# A minibinder at the sheet edge of TFB5

The edge of a β-sheet poses a particular chemical problem. Its backbone amides and carbonyls are already satisfied by water, so a partner must replace those hydrogen bonds while accommodating the mixture of apolar and charged side chains nearby. Here the target is the general transcription and DNA repair factor IIH subunit TFB5 from Mycosphaerellales, and the partner is an 80-residue minibinder.

Target sequence: MPRAIAGVLVECDPSIKAILVKIDTEHHHDFIIEEIDDEHLLIKSNKHEDLKQLLRDALKDTVREAEDSSESD

Starting binder: SRRAAFEEFKRRIRERFKNASPEERAAAEEVIDNVARYMPDIIEVVNNPGHIVSMFVTYHNRRALRQLVQGILDLMRLLQ

Computed backbone of the complex, before any changes:
Amino acid sequence: MPRAIAGVLVECDPSIKAILVKIDTEHHHDFIIEEIDDEHLLIKSNKHEDLKQLLRDALKDTVREAEDSSESD
Amino acid sequence: SRRAAFEEFKRRIRERFKNASPEERAAAEEVIDNVARYMPDIIEVVNNPGHIVSMFVTYHNRRALRQLVQGILDLMRLLQ
């Protein structure tokens, strides 16, 4: 506790947060420091990039089936 | 405006701690200063609704980190 704590505060849609929480649970709660509210969570700073990659993989799988993939602009 | 939102944020924090000890009021001012340092990141989050946006934060202990995060979220709500 006396050392500085580093984290990444993430804002995302509640549906995205649910996916992140599921990933965290599947990985033995290795990523999330704390869930703040429906759209915010705090991630371990040294695990943030790994979590982002896992999210991208999960989103790629879900996008293939149902949606127009053009969400730019 | 973002200046008006930040002034309201400061007013709310200072009001909450107006009857606190001098030490606690000084700590509240440190929270205000720390949140202010994240303003560019906070603005980016607010301006990108529906996107996944993140910011790096650091502080000395879990309680202080919670106070900083709460301050950031409060300012985000005022900016929205």

All structures and outcomes described here are computed predictions, not measurements.

In the starting model, the binder's strand pairs with target Ile5, Gly7, Leu9 and Glu11, while its helix 3 lies across the adjoining sheet. Each mutant derives from the best design so far, the incumbent, and its swaps carry forward only if it takes that place. Residues belong to the binder unless assigned to the target.

## The strand and its flanks

The first mutant is I52L+R66L. Loop residue Ile52 rests against target Cys12 and Ile16, and Arg66 in helix 3 forms a salt bridge with target Glu34. After these swaps, the binder is predicted to lose affinity, and the starting design stands. The mutant cannot be placed reliably on the target, so its contacts offer no explanation, although leucine at position 66 necessarily forfeits the ion pair.

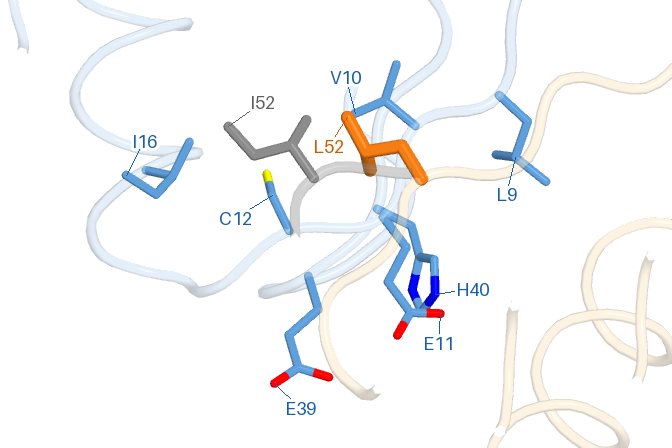
I52L, overlaid on the earlier pose near target Cys12 and Ile16, with the old side chain gray, the new one orange and target residues blue. These views use one predicted model apiece and draw its polar contacts as dashes; some don't hold up in repeat predictions, and the text doesn't count them.

F56P alters a strand residue that only grazes target Gly7 and Val8. Against the incumbent, this mutant is predicted to bind better, and it takes over. Pro56 makes equally little contact, but His60 now meets target Pro2. Proline may restrict the backbone to a shape suited to pairing, at a position that donates no hydrogen bond to the target.

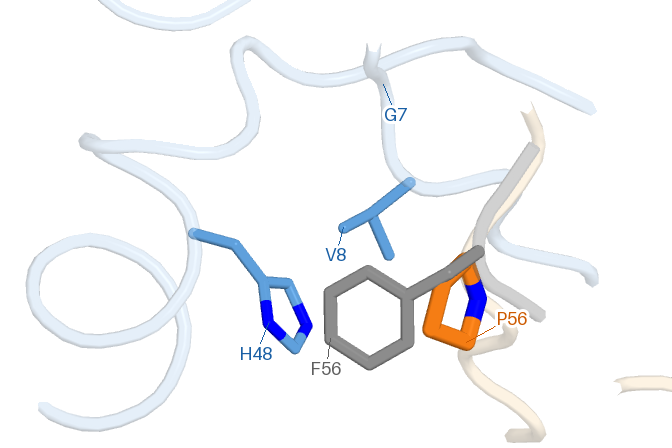
F56P beside target Gly7, Val8 and His48.

In V45A+I72L, Val45 of helix 2 starts against target Glu11, and Ile72 of helix 3 just reaches target Leu9. With both swaps in place, the modelled binder plausibly binds better, and it becomes the incumbent. Neither new side chain makes much contact. Elsewhere, Leu65 gains target Glu34 and Ile36 and Val69 gains target His40, while Val57, Thr58 and His60 lose some packing. Helix 3 may be settling more closely, though neither swap can be credited alone.

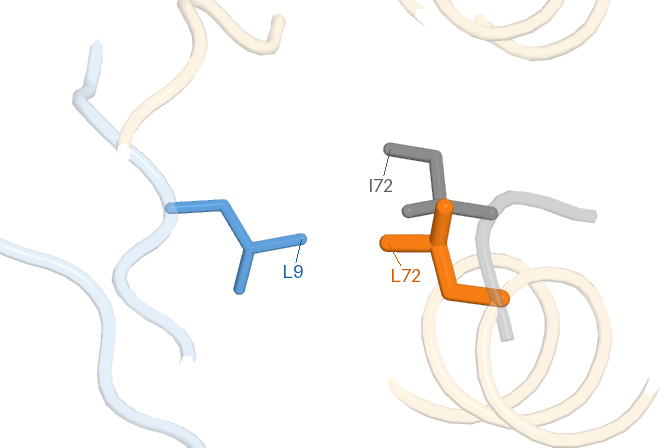
I72L near target Leu9.

T58S removes a methyl group from a strand residue now lying against target Ala4. The predicted affinities are equivalent, so Thr58 stays. Serine only brushes target Ala4, Ile5 and Ala6, and Leu65 loses target Glu34, suggesting that neither lost contact contributes much.

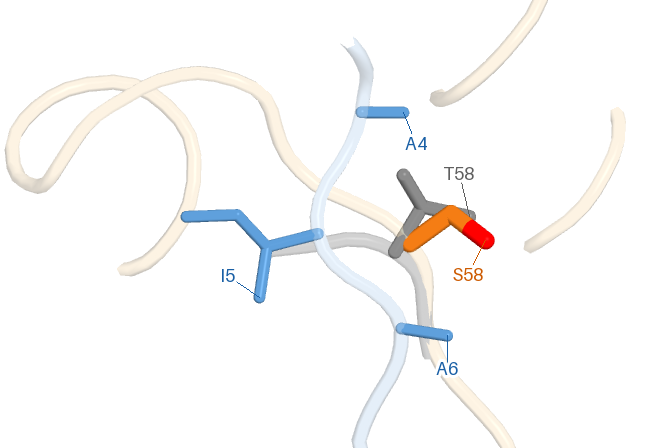
T58S alongside target Ala4, Ile5 and Ala6.

V53Y enlarges a strand residue whose backbone bonds to that of target Glu11. After the swap, affinity is expected to match that of the incumbent, which remains. Tyrosine keeps the bond and adds packing on the same glutamate, with small contact changes elsewhere. Extra contact with a flexible, charged side chain probably offers little.

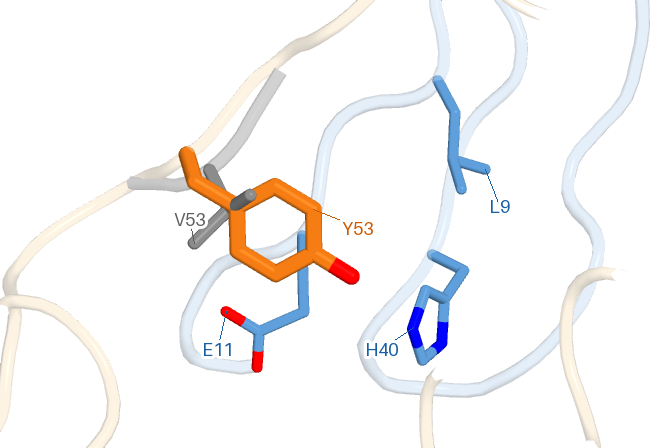
V53Y with target Leu9, Glu11 and His40.

## Helix 3 and the face of the sheet

Y59S+L65R changes neighbors across the strand and helix 3. Tyr59 pairs with the backbone of target Ile5 and covers target Ile5, Ile33 and Leu42, while Leu65 contacts target Glu34, Ile36 and Leu42. Relative to the incumbent, the mutant is predicted to bind far worse and is discarded. Ser59 retains only the backbone bond, Arg65 lies over target Ile33 and Leu42, and Ile52, Val57 and Val69 lose contacts. Both Arg65 and Arg66 form salt bridges with target Glu34, which apparently cannot repay the loss of apolar cover on this patch.

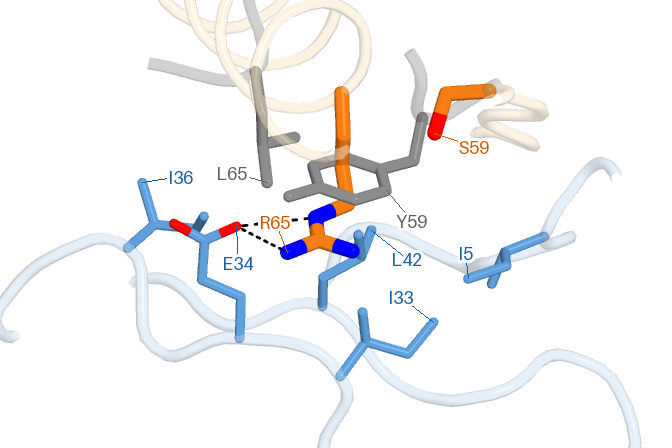
Y59S+L65R among target Ile5, Ile33, Glu34, Ile36 and Leu42.

R62I+V69I lies within helix 3, where Arg62 forms an ion pair with target Glu34 and Val69 nestles among target Leu9, Ile36 and His40. With these swaps, the model suggests much the same binding, and the incumbent holds. Ile62 still touches the glutamate, Ile69 keeps the partners of valine, and Thr58 and His60 gain packing. The salt bridge seems dispensable, unless these gains mask its loss.

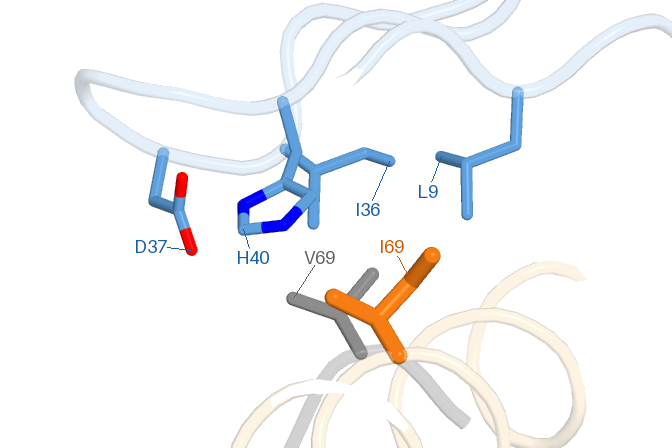
V69I among target Leu9, Ile36, Asp37 and His40.

R62S+L73T shortens the same arginine together with Leu73, which leans on target His40 from farther along the helix. Predicted binding is stronger than the incumbent's, and both swaps are kept. Thr73 makes little contact, but Ser62 and Tyr59 now hydrogen-bond to target Glu34. Arg66 forms a salt bridge with that glutamate and also lies on target Ile36. A small residue at position 62 may leave room for this network, although its effect is not isolated.

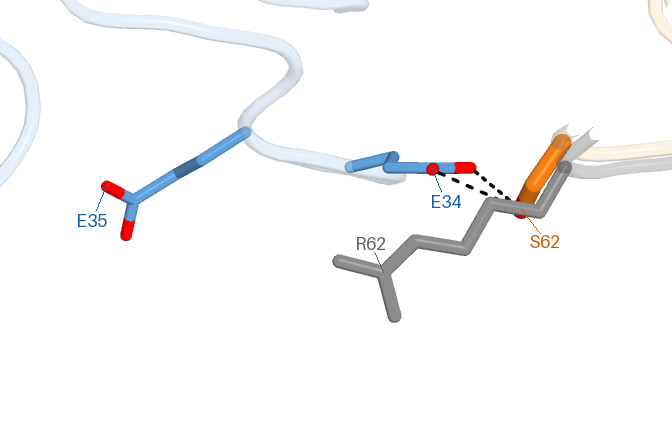
R62S beside target Glu34 and Glu35.

V31F+Y59V combines a swap in helix 2, where Val31 has no lasting target contact, with removal of the tyrosine that touches target Ile5, Ile33, Glu34 and Leu42. After these swaps, the binder shows a computed gain in affinity and becomes the incumbent. Phe31 reaches target Leu9, while Val59 keeps the backbone bond and the packing on target Leu42. The gain may reflect added apolar burial, valine's preference for strands, or both.

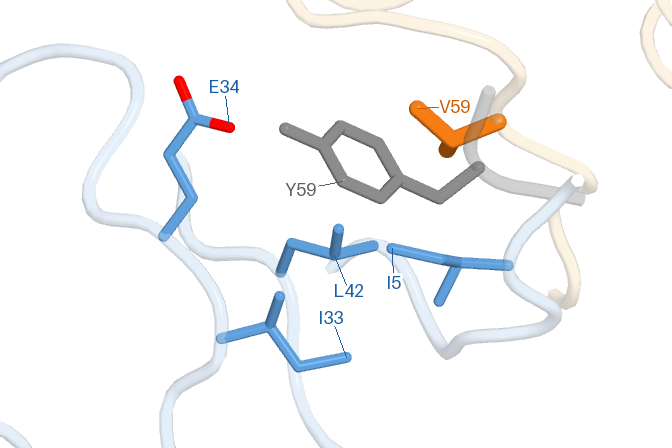
Y59V with target Ile5, Ile33, Glu34 and Leu42.

## The paired edge and adjoining side chains

V53G+P56N changes two strand residues: Val53, paired with target Glu11, and Pro56, which skims target Gly7. Versus the incumbent, the mutant is expected to bind worse and is dropped. Gly53 keeps the backbone bond and Asn56 makes little contact, but Ser54 loses its hydrogen bond to target His48. Both swaps add backbone freedom, which probably makes the strand costlier to order.

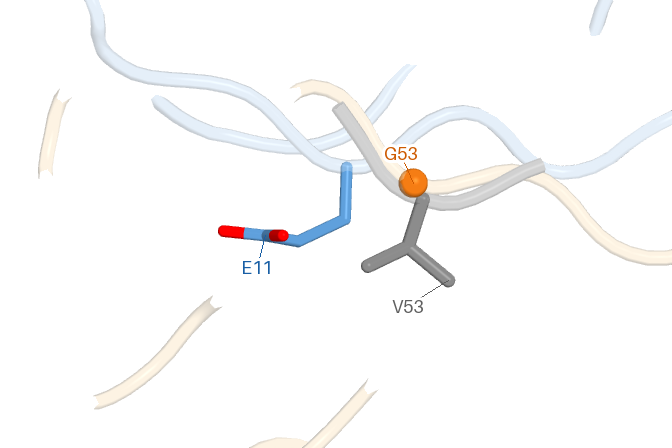
V53G opposite target Glu11.

S54N+V59D replaces that serine and the valine that contacts target Ile5 and Leu42. With this pair in place, the modelled binder plausibly binds worse, so neither swap is retained. Asn54 still bonds to target His48 and also lies against it, whereas Asp59 loses both backbone pairing and packing. Aspartate is the likelier cause, since a carboxylate is costly to desolvate beside apolar groups.

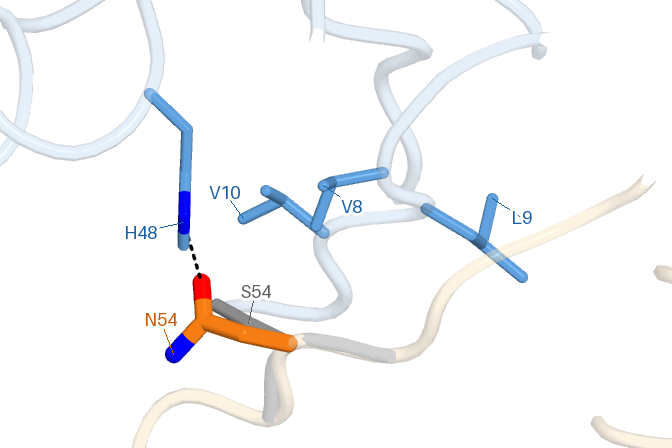
S54N near target Val8, Leu9, Val10 and His48.

I52L+V69E alters the loop contact with target Cys12 and Ile16 and the helix contact with target Leu9, Ile36 and His40. The prediction is weaker binding, leaving the incumbent in place. Leu52 now meets target Val10, Cys12 and Leu55. Glu69 keeps its neighbors and hydrogen-bonds to target His40, but approaches the like charge of target Asp37, while Ser62 and Arg66 lose contacts. Repulsion is a reasonable explanation, yet I52L appears in both this mutant and the first and may share responsibility.

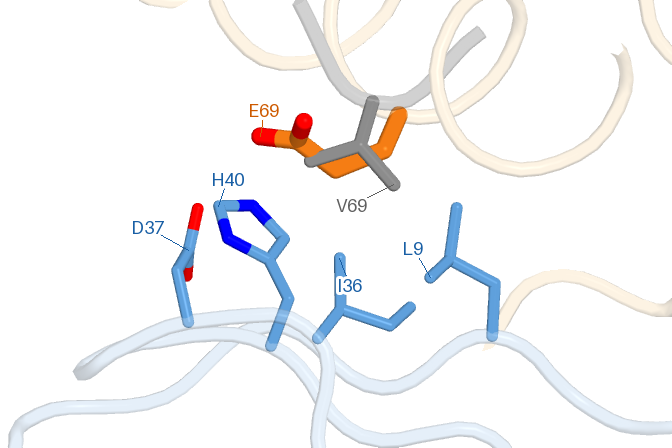
V69E among target Leu9, Ile36, Asp37 and His40.

V53M+L65F enlarges the valine paired with target Glu11 and the leucine seated on target Ile36 and Leu42. After these swaps, computed affinity is on a par with the incumbent's, and they are not adopted. Met53 adds packing on target Glu11, and Phe65 extends to target Leu9 while keeping leucine's partners. The site seems to tolerate extra apolar bulk without rewarding it.

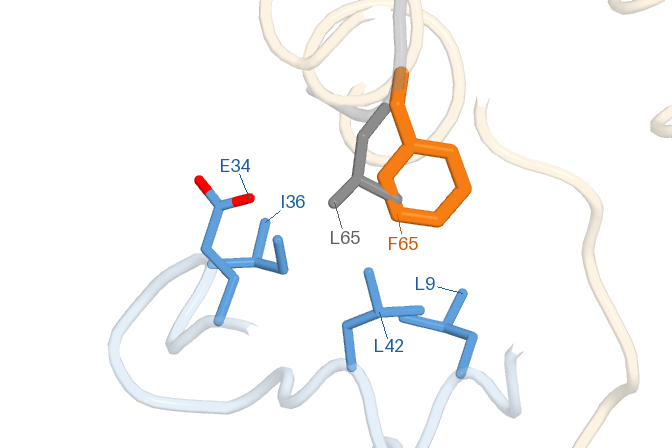
L65F with target Leu9, Glu34, Ile36 and Leu42.

V57T+T58W falls in the strand, where Val57 pairs with target Gly7 and covers target Gly7 and Leu9, and Thr58 now scarcely reaches target Ala4 and Ile5. Against the incumbent, the mutant is predicted to bind worse and is set aside. Thr57 keeps the backbone bond but loses the packing, while Trp58 meets target Ala6. Exchanging a methyl for a hydroxyl at position 57 may be the cost, though the bulky tryptophan cannot be excluded.

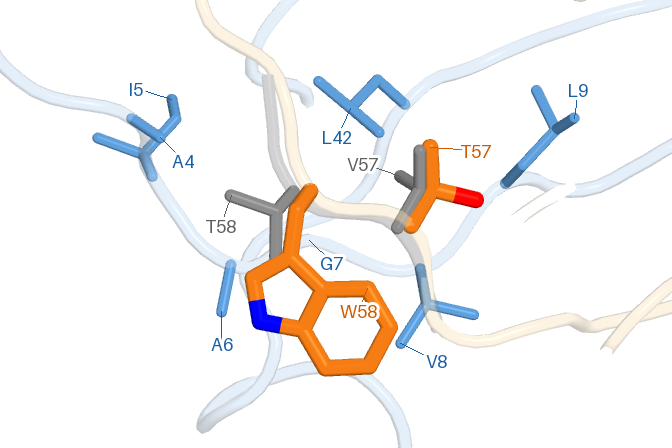
V57T+T58W along target Ala4 to Leu9 and near target Leu42.

V53N+L65Q places amides at the position paired with target Glu11 and the one covering target Ile36 and Leu42. With them, the model points to poorer binding, and the incumbent stays. Asn53 preserves the pairing. Gln65 leaves target Leu42 and bonds to target Glu34, which loses its links to Ser62 and Arg66. Glutamine may both uncover apolar surface and compete with that network, while asparagine may weaken the strand.

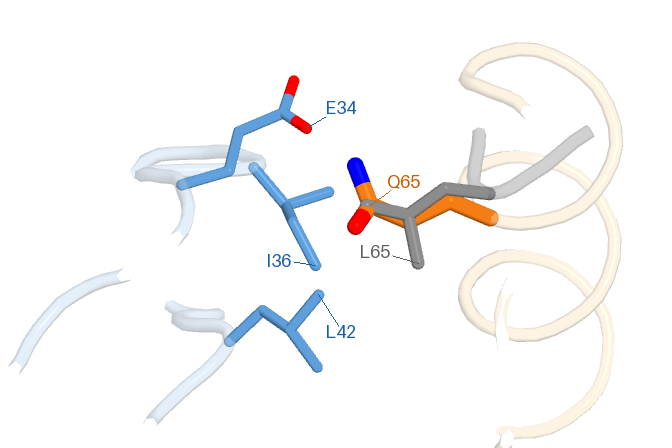
L65Q beside target Glu34, Ile36 and Leu42.

## The ends of the helices

M76R changes a helix 3 residue that rests on target Glu11. Mutant and incumbent are equivalent in predicted affinity, so Met76 remains. Arginine keeps the contact and forms salt bridges with target Glu11 and Glu39, and Leu72 also meets the former. Desolvation and side-chain ordering probably offset the attraction.

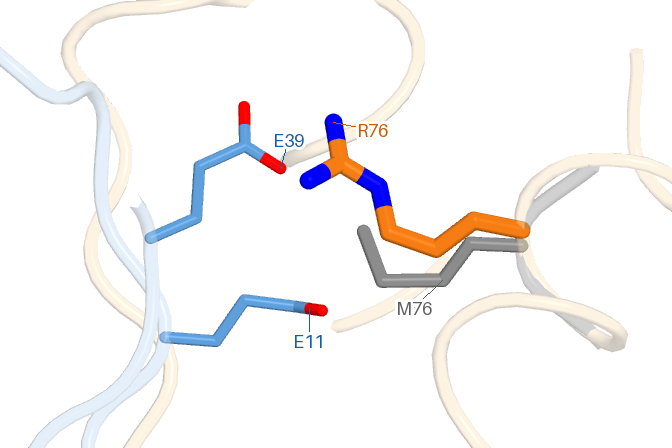
M76R with target Glu11 and Glu39.

E23L removes a charge from helix 2, where Glu23 has no persistent target contact. After the swap, the binder is expected to match the incumbent in affinity, and Glu23 is retained. Leucine likewise finds no steady partner, presumably because the position lies outside the interface.

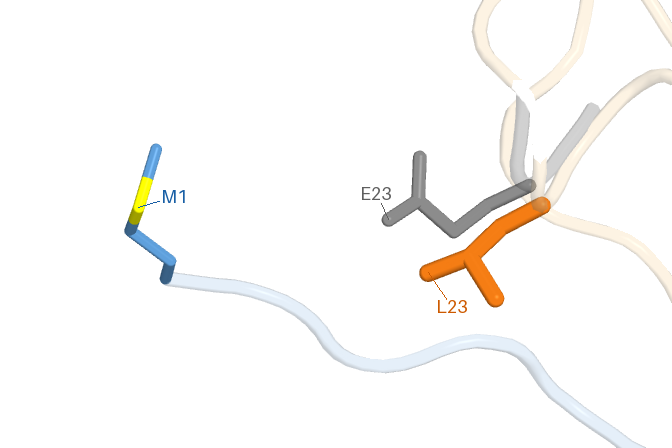
E23L with target Met1.

## The assembled interface

The best design carries V31F+V45A+F56P+Y59V+R62S+I72L+L73T and is predicted to bind far better than the start, with a confidently modelled interface.

Final binder: SRRAAFEEFKRRIRERFKNASPEERAAAEEFIDNVARYMPDIIEAVNNPGHIVSMPVTVHNSRALRQLVQGLTDLMRLLQ

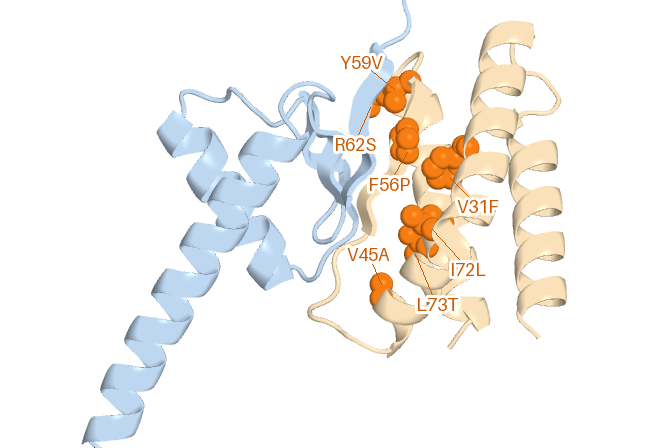
The final complex, with the target pale blue, the binder pale orange and side chains that differ from the start as orange spheres.

The predictions favor an ordered strand whose positions 53, 55, 57 and 59 pair with target Glu11, Leu9, Gly7 and Ile5. Proline at 56 is the only swap shown to help in isolation, while position 53 accepts valine, tyrosine or methionine. Apolar side chains at 31, 57, 59, 65 and 69 cover target Leu9, Ile36 and Leu42, and isoleucine at 52 meets target Cys12 and Ile16. Polar groups suit the border, where Ser54 engages target His48 and Ser62 and Arg66 share target Glu34.

The liabilities are inferred from paired swaps and are therefore less certain. The predictions disfavor a more flexible strand, leucine at 52, and polar or charged residues at 57, 59, 65 and 69, including an acid beside target Asp37. They favor preserving the paired backbone and its apolar cover over adding salt bridges at the periphery.